A nanobody against a Succinivibrionaceae DUF493 domain-containing protein

The surface that this nanobody covered was made of a helix, neighbouring strands and adjoining loops, with hydrophobic side chains lying among charged ones. It belonged to a DUF493 domain-containing protein from Succinivibrionaceae, and the sequence used may be one domain of that protein. Every structure and every change in binding described here came from computation, not from measurement.

The target sequence: MTTIFEDNKQDKNQPGFKDLMQFPAVVDFRIIIDALEEDGLNKLKAEMNKLTNGQCMEVKGEPRVSSNGKYVSYTLPARVGSAELLKSVYKAVGALPFVKHIL

The starting nanobody: DVQLVESGGGLVQAGGSLRVSCAASGRTDSIFAMGWFRQAPGKEREFVAAINFFLDKTYYADSVKGRFTISRDSAKNTVYLQMNSLKPEDTAVYYCAAAPGFQGFDPFNPESYNYWGQGTQVTVSS

Folding the sequences together gives this model.
Amino acid sequence: MTTIFEDNKQDKNQPGFKDLMQFPAVVDFRIIIDALEEDGLNKLKAEMNKLTNGQCMEVKGEPRVSSNGKYVSYTLPARVGSAELLKSVYKAVGALPFVKHIL
Amino acid sequence: DVQLVESGGGLVQAGGSLRVSCAASGRTDSIFAMGWFRQAPGKEREFVAAINFFLDKTYYADSVKGRFTISRDSAKNTVYLQMNSLKPEDTAVYYCAAAPGFQGFDPFNPESYNYWGQGTQVTVSS
């Protein structure tokens, strides 16, 4: 598992930007959903845990509600072991009918 | 270490089309995503469109959805914004932006982008 914590943008000897996509990694998934979706956060967490084989963590920070109240944004950390899994999470979560965006 | 150059701006009549381009140079193999923002006089810079190179996923502002298309030419490290059905309210300086990092990236937020071009003027007349 690779822990990602960086101030690496300040220095000409920094790794190339593609090195920031090393796996395994904990990824902070930012997901925007319909604010009126019944039990929407729990549905998200269930899908994330299904996709990541139980590696979804607790919501990070406070949810953010859009200015018009239609959407809510959650930050959901999860450990992903591969680029293939990362892409699968984006595809599957993005296909959920109550998900506006996965960022 | 990454330079972005926009081109293709100009004057176009309402209802017309225009394509703007952004060529990236330098350490381009590290670019995770690219996007287009625009700024009209007296207004804040606003998001237009973005593409995530890793996921091949696109994002659009609601105001341009269905009219604008972002695409890339990975062989030339170039992104395009095809703007159709142009309206006077699309008049702005269009800026290209690039993001190298995956963590905390929000395609809609200009603060997520580390590199910016000089902008290209698009003017839509009535």
């Amino acid at each position: 598992m690779t822990t990602i914590f960086e101030d690496n943008k300040q220095d000409k000897n920094q790794p190339g930007f593609k090195d920031l996509m090393q796996f395994p990694a904990v990824v902070d998934f930012r997901i925007i959903i319909d604010a009126l979706e019944e039990d929407g956060l729990n549905k998200l967490k269930a899908e994330m845990n299904k996709l990541t084989n139980g590696q979804c963590m607790e919501v990070k920070g406070e949810p953010r509600v859009s200015s018009n109240g239609k959407y809510v944004s959650y930050t959901l950390p999860a450990r992903v072991g591969s680029a293939e899994l990362l892409k699968s999470v984006y595809k599957a979560v993005g296909a959920l009918p109550f998900v506006k965006h996965i960022l | 270490d990454v330079q972005l150059v926009e081109s293709g701006g100009g004057l176009v009549q309402a209802g017309g089309s225009l394509r703007v381009s952004c060529a990236a140079s330098g350490r381009t193999d590290s670019i995770f995503a690219m996007g287009w923002f625009r700024q009209a006089p007296g207004k804040e810079r606003e998001f237009v469109a973005a593409i995530n190179f890793f996921l091949d996923k696109t994002y659009y502002a609601d105001s341009v959805k269905g009219r604008f298309t972002i695409s890339r030419d990975s062989a030339k490290n170039t992104v395009y914004l095809q703007m159709n059905s142009l309206k006077p309210e699309d008049t702005a300086v269009y800026y290209c932006a690039a993001a190298p990092g995956f963590q905390g990236f929000d395609p809609f937020n200009p603060e997520s982008y580390n590199y910016w071009g000089q902008g290209t003027q698009v003017t839509v007349s009535s």

In the starting model, the binder's CDR2 loop laid F54 and L55 against the target helix, while CDR3 reached across the strands to the target's last residue, L103. In the binder framework, D62 formed a salt bridge with target K100, and K65 sat close to that same positive charge. Each mutant was built on, and compared with, the best design so far, called the baseline. Mutations always refer to the binder.

The first mutant was S30I+D106E. In CDR1, S30 grazed target G16 and F17, while D106 in CDR3 formed a salt bridge with target R30 and rested on target L103. Basically, the pair pushed predicted binding downward, and it was dropped. The mutant could not be placed reliably on the target. Glutamate keeps the charge but reaches further, which may have spoiled the salt bridge geometry, though the new isoleucine could equally have been responsible.

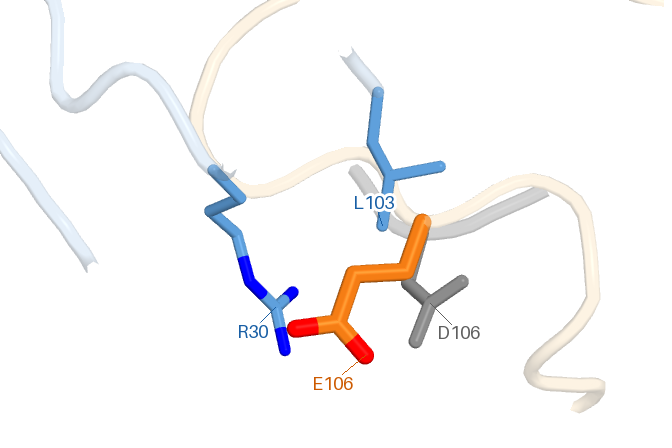
D106E is overlaid on the baseline pose near target R30 and L103, with the old side chain gray, the new one orange and target residues blue. Dashes in these pictures mark polar contacts in a single prediction; a bond that most other predictions lack is treated as absent in the text.

G104F+F108L altered two CDR3 residues. The backbone of G104 hydrogen-bonded to target R30, and F108 lay against target H101 and L103. This entry was a large predicted regression from the baseline. No trustworthy pose emerged. Glycine allows backbone angles that other residues resist, and leucine lacks a broad aromatic face, so either loop shape or packing may have suffered.

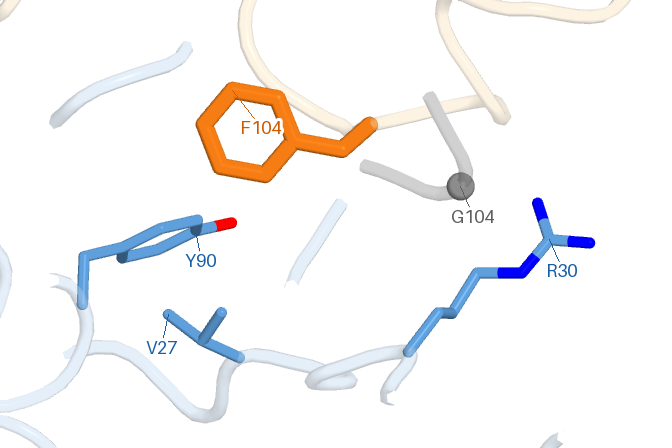
G104F is overlaid on the baseline pose beside target V27, R30 and Y90.

L55F+G104F combined the same glycine replacement with a change in CDR2, where L55 leaned on target K87 and Y90. On the matter of this pair, predicted binding suffered greatly, and the baseline stood. The placement was again uncertain. Suspicion fell on the shared G104F, but it was never tried alone, and a larger ring at position 55 might also have crowded the helix.

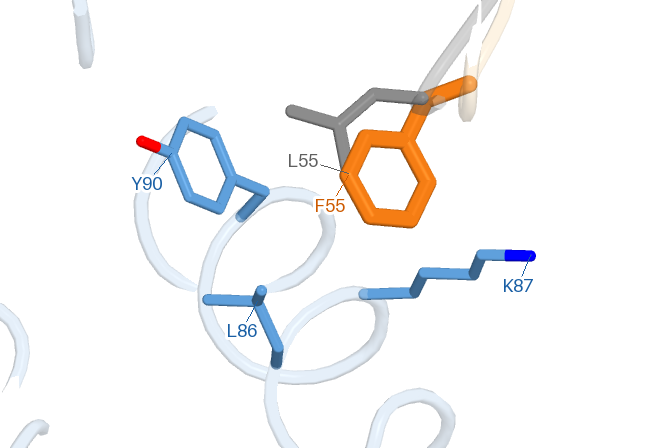
L55F is superimposed on the baseline pose with target L86, K87 and Y90.

F54I+Y59M lay entirely in CDR2. F54 sat against target A83, L86 and K87, and Y59 brushed target H101, I102 and L103. In essence, these mutations drove computed binding far down, and neither was kept. There was no dependable structure to inspect. Both replaced a flat ring with an aliphatic side chain, which suggested that hydrophobicity alone was insufficient in at least one position.

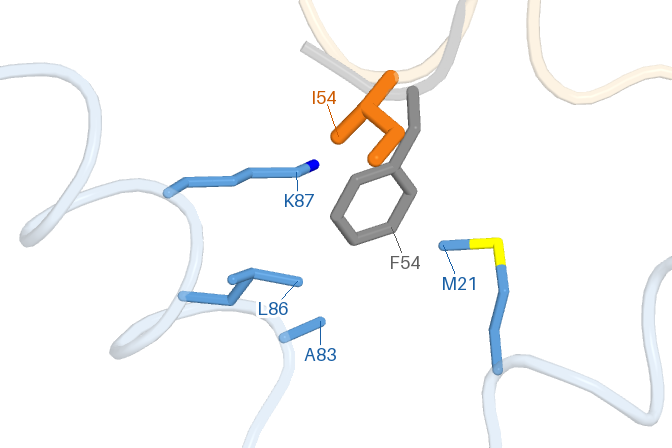
F54I is set on the baseline pose among target M21, A83, L86 and K87.

Y59G+N114R removed the tyrosine side chain that skimmed the target's last residues and changed N114, a CDR3 residue with no consistent target contact. Against the baseline, the prediction was a severe regression. The pose was unresolved. Glycine may have loosened CDR2, or the added positive charge may have been unwelcome, but the two effects could not be separated.

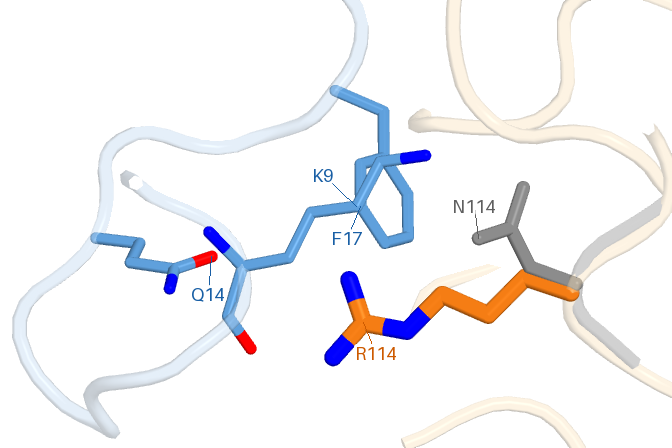
N114R is overlaid on the baseline pose near target K9, Q14 and F17.

F54Y+D106Y added a hydroxyl to the ring on the target helix and replaced the aspartate paired with target R30. As for modelled binding, it suffered heavily, and the starting design remained the baseline. No new contacts could be assigned with confidence. Burying a hydroxyl among hydrophobic residues could have been costly, as could substituting a bulky neutral ring for a small acid.

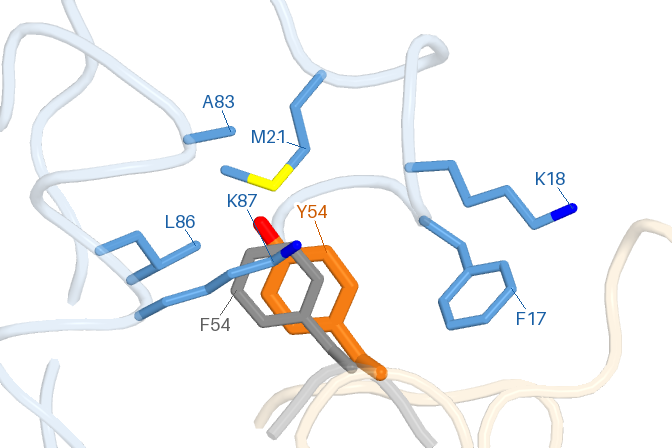
F54Y is shown with target F17, M21, A83, L86 and K87.

P100A+N114G changed CDR3 at P100, which lightly touched target F17, and at N114, which had no regular partner. Basically, the pair moved predicted binding nowhere, and it was not adopted. The binder shifted, with A100 grazing target L20, G114 still unengaged, and binder F102 losing its packing against target V27. Neither original side chain seemed essential, in keeping with their marginal contacts.

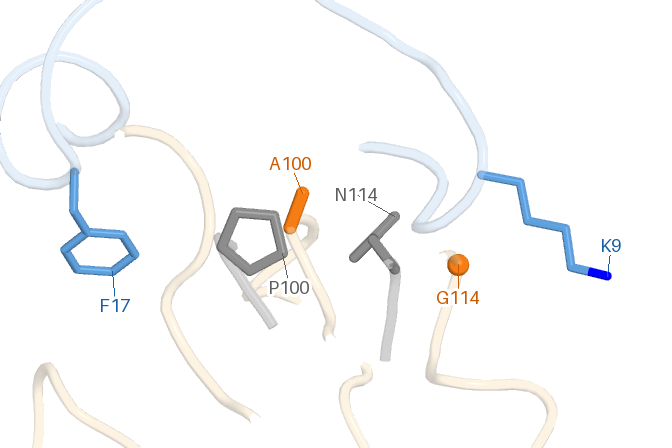
P100A and N114G are shown with target K9 and F17.

Q103A+P107L involved more closely engaged CDR3 residues. Binder Q103 hydrogen-bonded to the backbone of target V26, and P107 pressed against target L103. This entry was computed to fall far below the baseline. It gave no reliable pose. Alanine cannot make a side-chain hydrogen bond, and leucine lacks proline's backbone restraint, so either could have unsettled the loop.

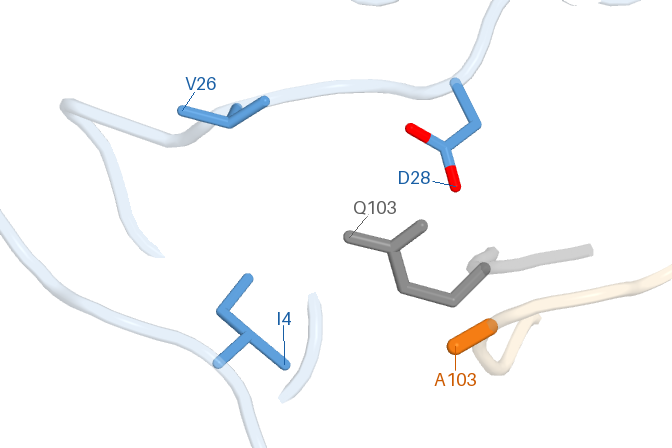
Q103A is superimposed on the baseline pose beside target I4, V26 and D28.

Q103H+F108H put histidines in place of that same glutamine and of the ring lying on target H101 and L103. With this pair, expected binding suffered badly, and the baseline was unchanged. The binder's position was again unclear. Histidine can hydrogen-bond, but its geometry differs from glutamine's and it is more polar than phenylalanine, so it may have been a poor substitute at either site.

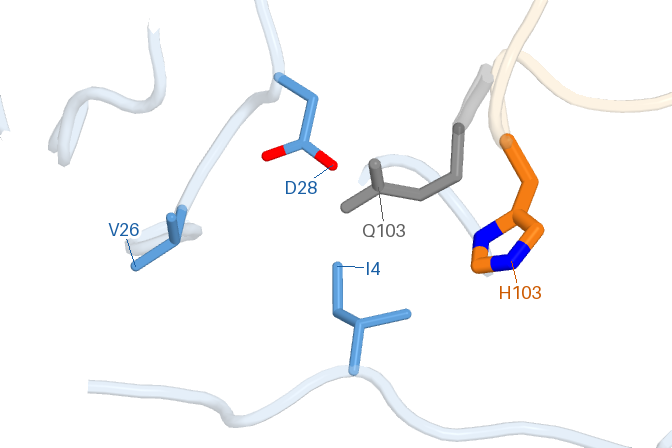
Q103H is set on the baseline pose near target I4, V26 and D28.

D29S+P100V changed D29 in CDR1, which brushed target K18, and the proline that grazed target F17. Put simply, the pair pushed predicted binding upward, and this mutant became the baseline. In a shifted pose, S29 lightly touched target D7 and L20, while V100 had no steady partner. The backbone of binder F105 gained a hydrogen bond to target R30, but binder F102 left target Y90, and D106 lost both its salt bridge and its packing. Removing a negative charge near target D7 might have helped, although the contacts did not clearly explain the gain.

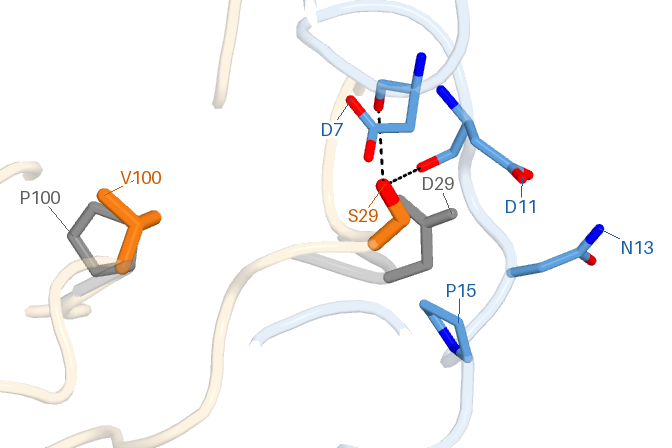
D29S and P100V are shown near target D7, D11, N13 and P15, with the previous binder overlaid on the new pose.

G26T+T28S was built on this new baseline, where G26 and T28 of CDR1 just reached target K12 and D11, respectively. The entry was a predicted regression and was set aside. Neither new residue held a contact, and the pose moved, breaking hydrogen bonds from binder Y59 to the backbone of target I102 and from the binder F105 backbone to target R30. Changes at the rim thus appeared able to disturb bonds elsewhere.

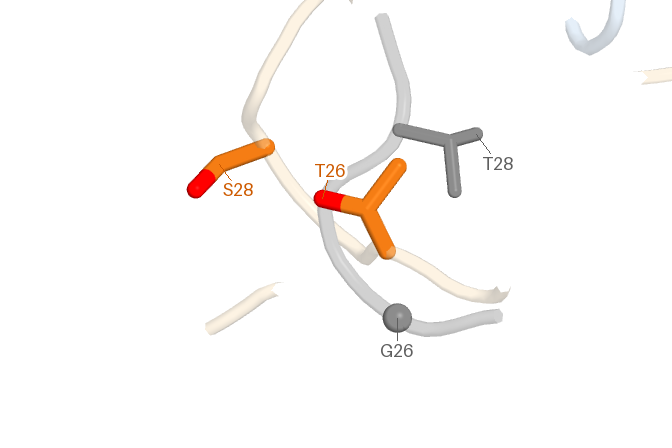
G26T and T28S are shown with the previous binder overlaid on the new pose and no target residue near enough to draw.

F54Y+G104Y revisited two positions. F54 now nestled against target F17, A83, L86 and K87, and G104 still bonded through its backbone to target R30. On the matter of these tyrosines, modelled binding suffered, and both were discarded. In the altered pose, Y104 kept the backbone bond and added a hydrogen bond to target D28, so a ring could be accommodated there. Y54 packed against target F17 and L20 but no longer against the helix, a loss that may have outweighed the extra bond.

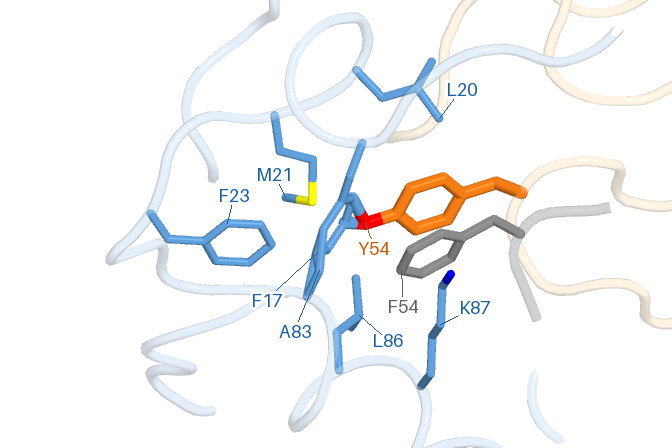
F54Y is shown among target F17, L20, A83, L86 and K87.

R27K+F32I changed CDR1, where R27 lay along target K9 and F32 rested on target F17. Basically, the pair pushed computed binding down, and the baseline held. The binder moved so that K27 met target K12 and I32 only skimmed target F17, while binder F102 gained packing against target F17 and Y90. Those gains may not have made up for losing the aromatic ring, though the lysine could also have contributed.

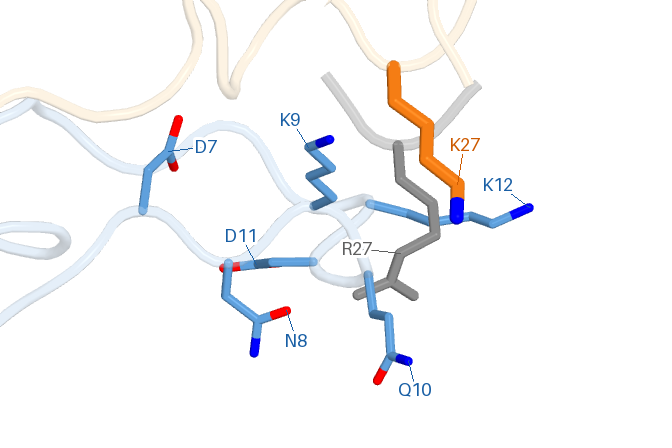
R27K is shown beside the target stretch from D7 to K12.

S30R+L55V changed binder S30, in glancing contact with target L20, and L55, which lay against target Y90. This entry was a large predicted improvement, and it became the baseline. The pose shifted, with V55 packing against both target L86 and Y90, and binder Q103 gaining contact with target M21. The binder's new R30 still only grazed target L20. The shorter, branched valine may have let CDR2 settle more snugly on the helix, although this mutant alone could not assign the credit.

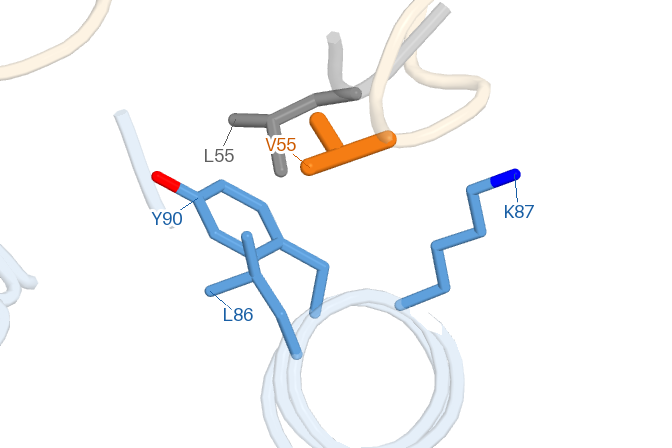
L55V is shown with target L86, K87 and Y90.

R30S+N109R restored serine in place of the binder arginine that brushed target L20, and changed N109, which had no lasting contact from CDR3. As for predicted binding, it was essentially unaffected, so the baseline kept its arginine at position 30. S30 touched target L20 just as lightly, and R109 found no steady partner. This pointed to L55V as the likelier source of the preceding gain, unless N109R had masked a loss.

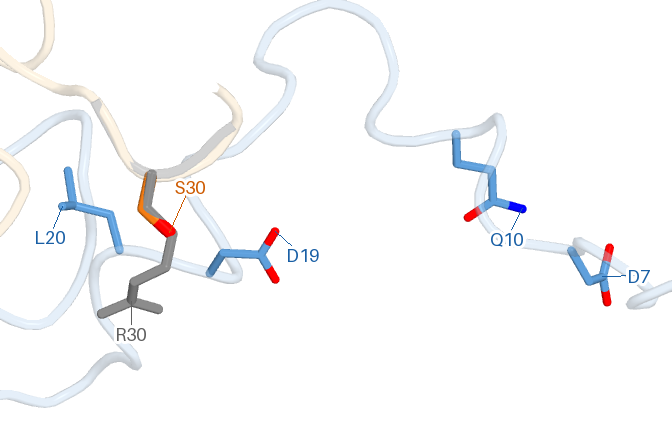
Binder mutation R30S is shown near target D7, Q10, D19 and L20.

F32V+F54M replaced two aromatic residues. F32 now rested on target L20, and F54 fitted among target F17, L20, A83 and L86. In short, the pair sent predicted binding sharply downward and was not retained. The pose changed, leaving V32 scarcely in reach of target L20 and M54 packed against target F17 and L20 only. A phenylalanine at position 54 probably bridged loop and helix better than flexible methionine, though the smaller residue at 32 may have shared the blame.

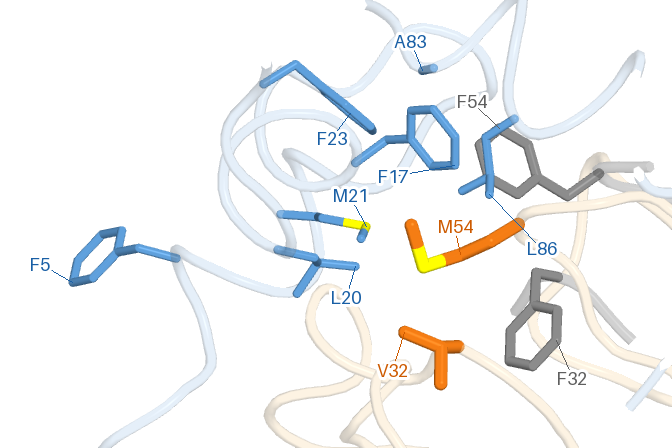
F32V and F54M are shown with target F17, L20, M21, A83 and L86.

The best design overall was the baseline established by S30R+L55V. It carried D29S+S30R+L55V+P100V, had a confidently modelled interface, and was predicted to bind far better than the starting nanobody.

Its sequence: DVQLVESGGGLVQAGGSLRVSCAASGRTSRIFAMGWFRQAPGKEREFVAAINFFVDKTYYADSVKGRFTISRDSAKNTVYLQMNSLKPEDTAVYYCAAAVGFQGFDPFNPESYNYWGQGTQVTVSS

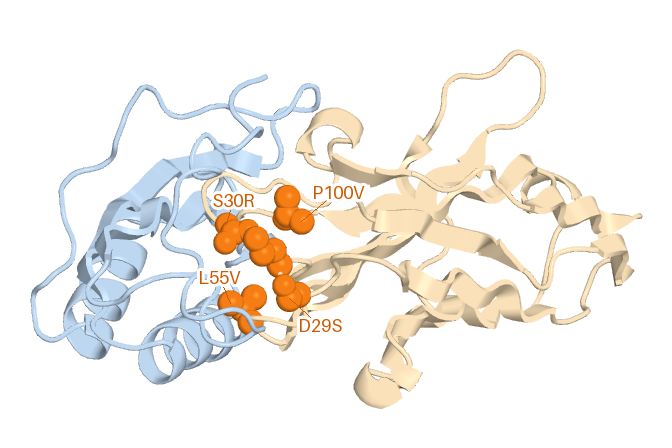
The whole final complex is shown with the target pale blue, the binder pale orange and side chains that differ from the start as orange spheres.

Taken together, the predictions favored a hydrophobic cover over target F17, L20 and M21 in the loop and A83, L86 and Y90 in the helix. The binder supplied it with aromatic F32, F53, F54 and F102 and a compact valine at 55, with K57 also lying on target Y90. Every mutant that replaced F54 with isoleucine, methionine or tyrosine fared worse, as did both that shrank F32.

Along the strands, the predictions favored binder Y59 and Q103 for hydrogen bonds to the target backbone, glycine at 104 beside target R30, and the rings of P107 and F108 against target L103. Binder D62 kept its salt bridge to target K100, whereas the one from D106 appeared dispensable in the shifted pose. Because mutations came in pairs, these individual preferences remained inferences. The models gave most latitude at binder positions 29, 100 and 109, and argued against removing the interface rings, replacing Q103 or P107, or placing bulky aromatics at 55 and 104.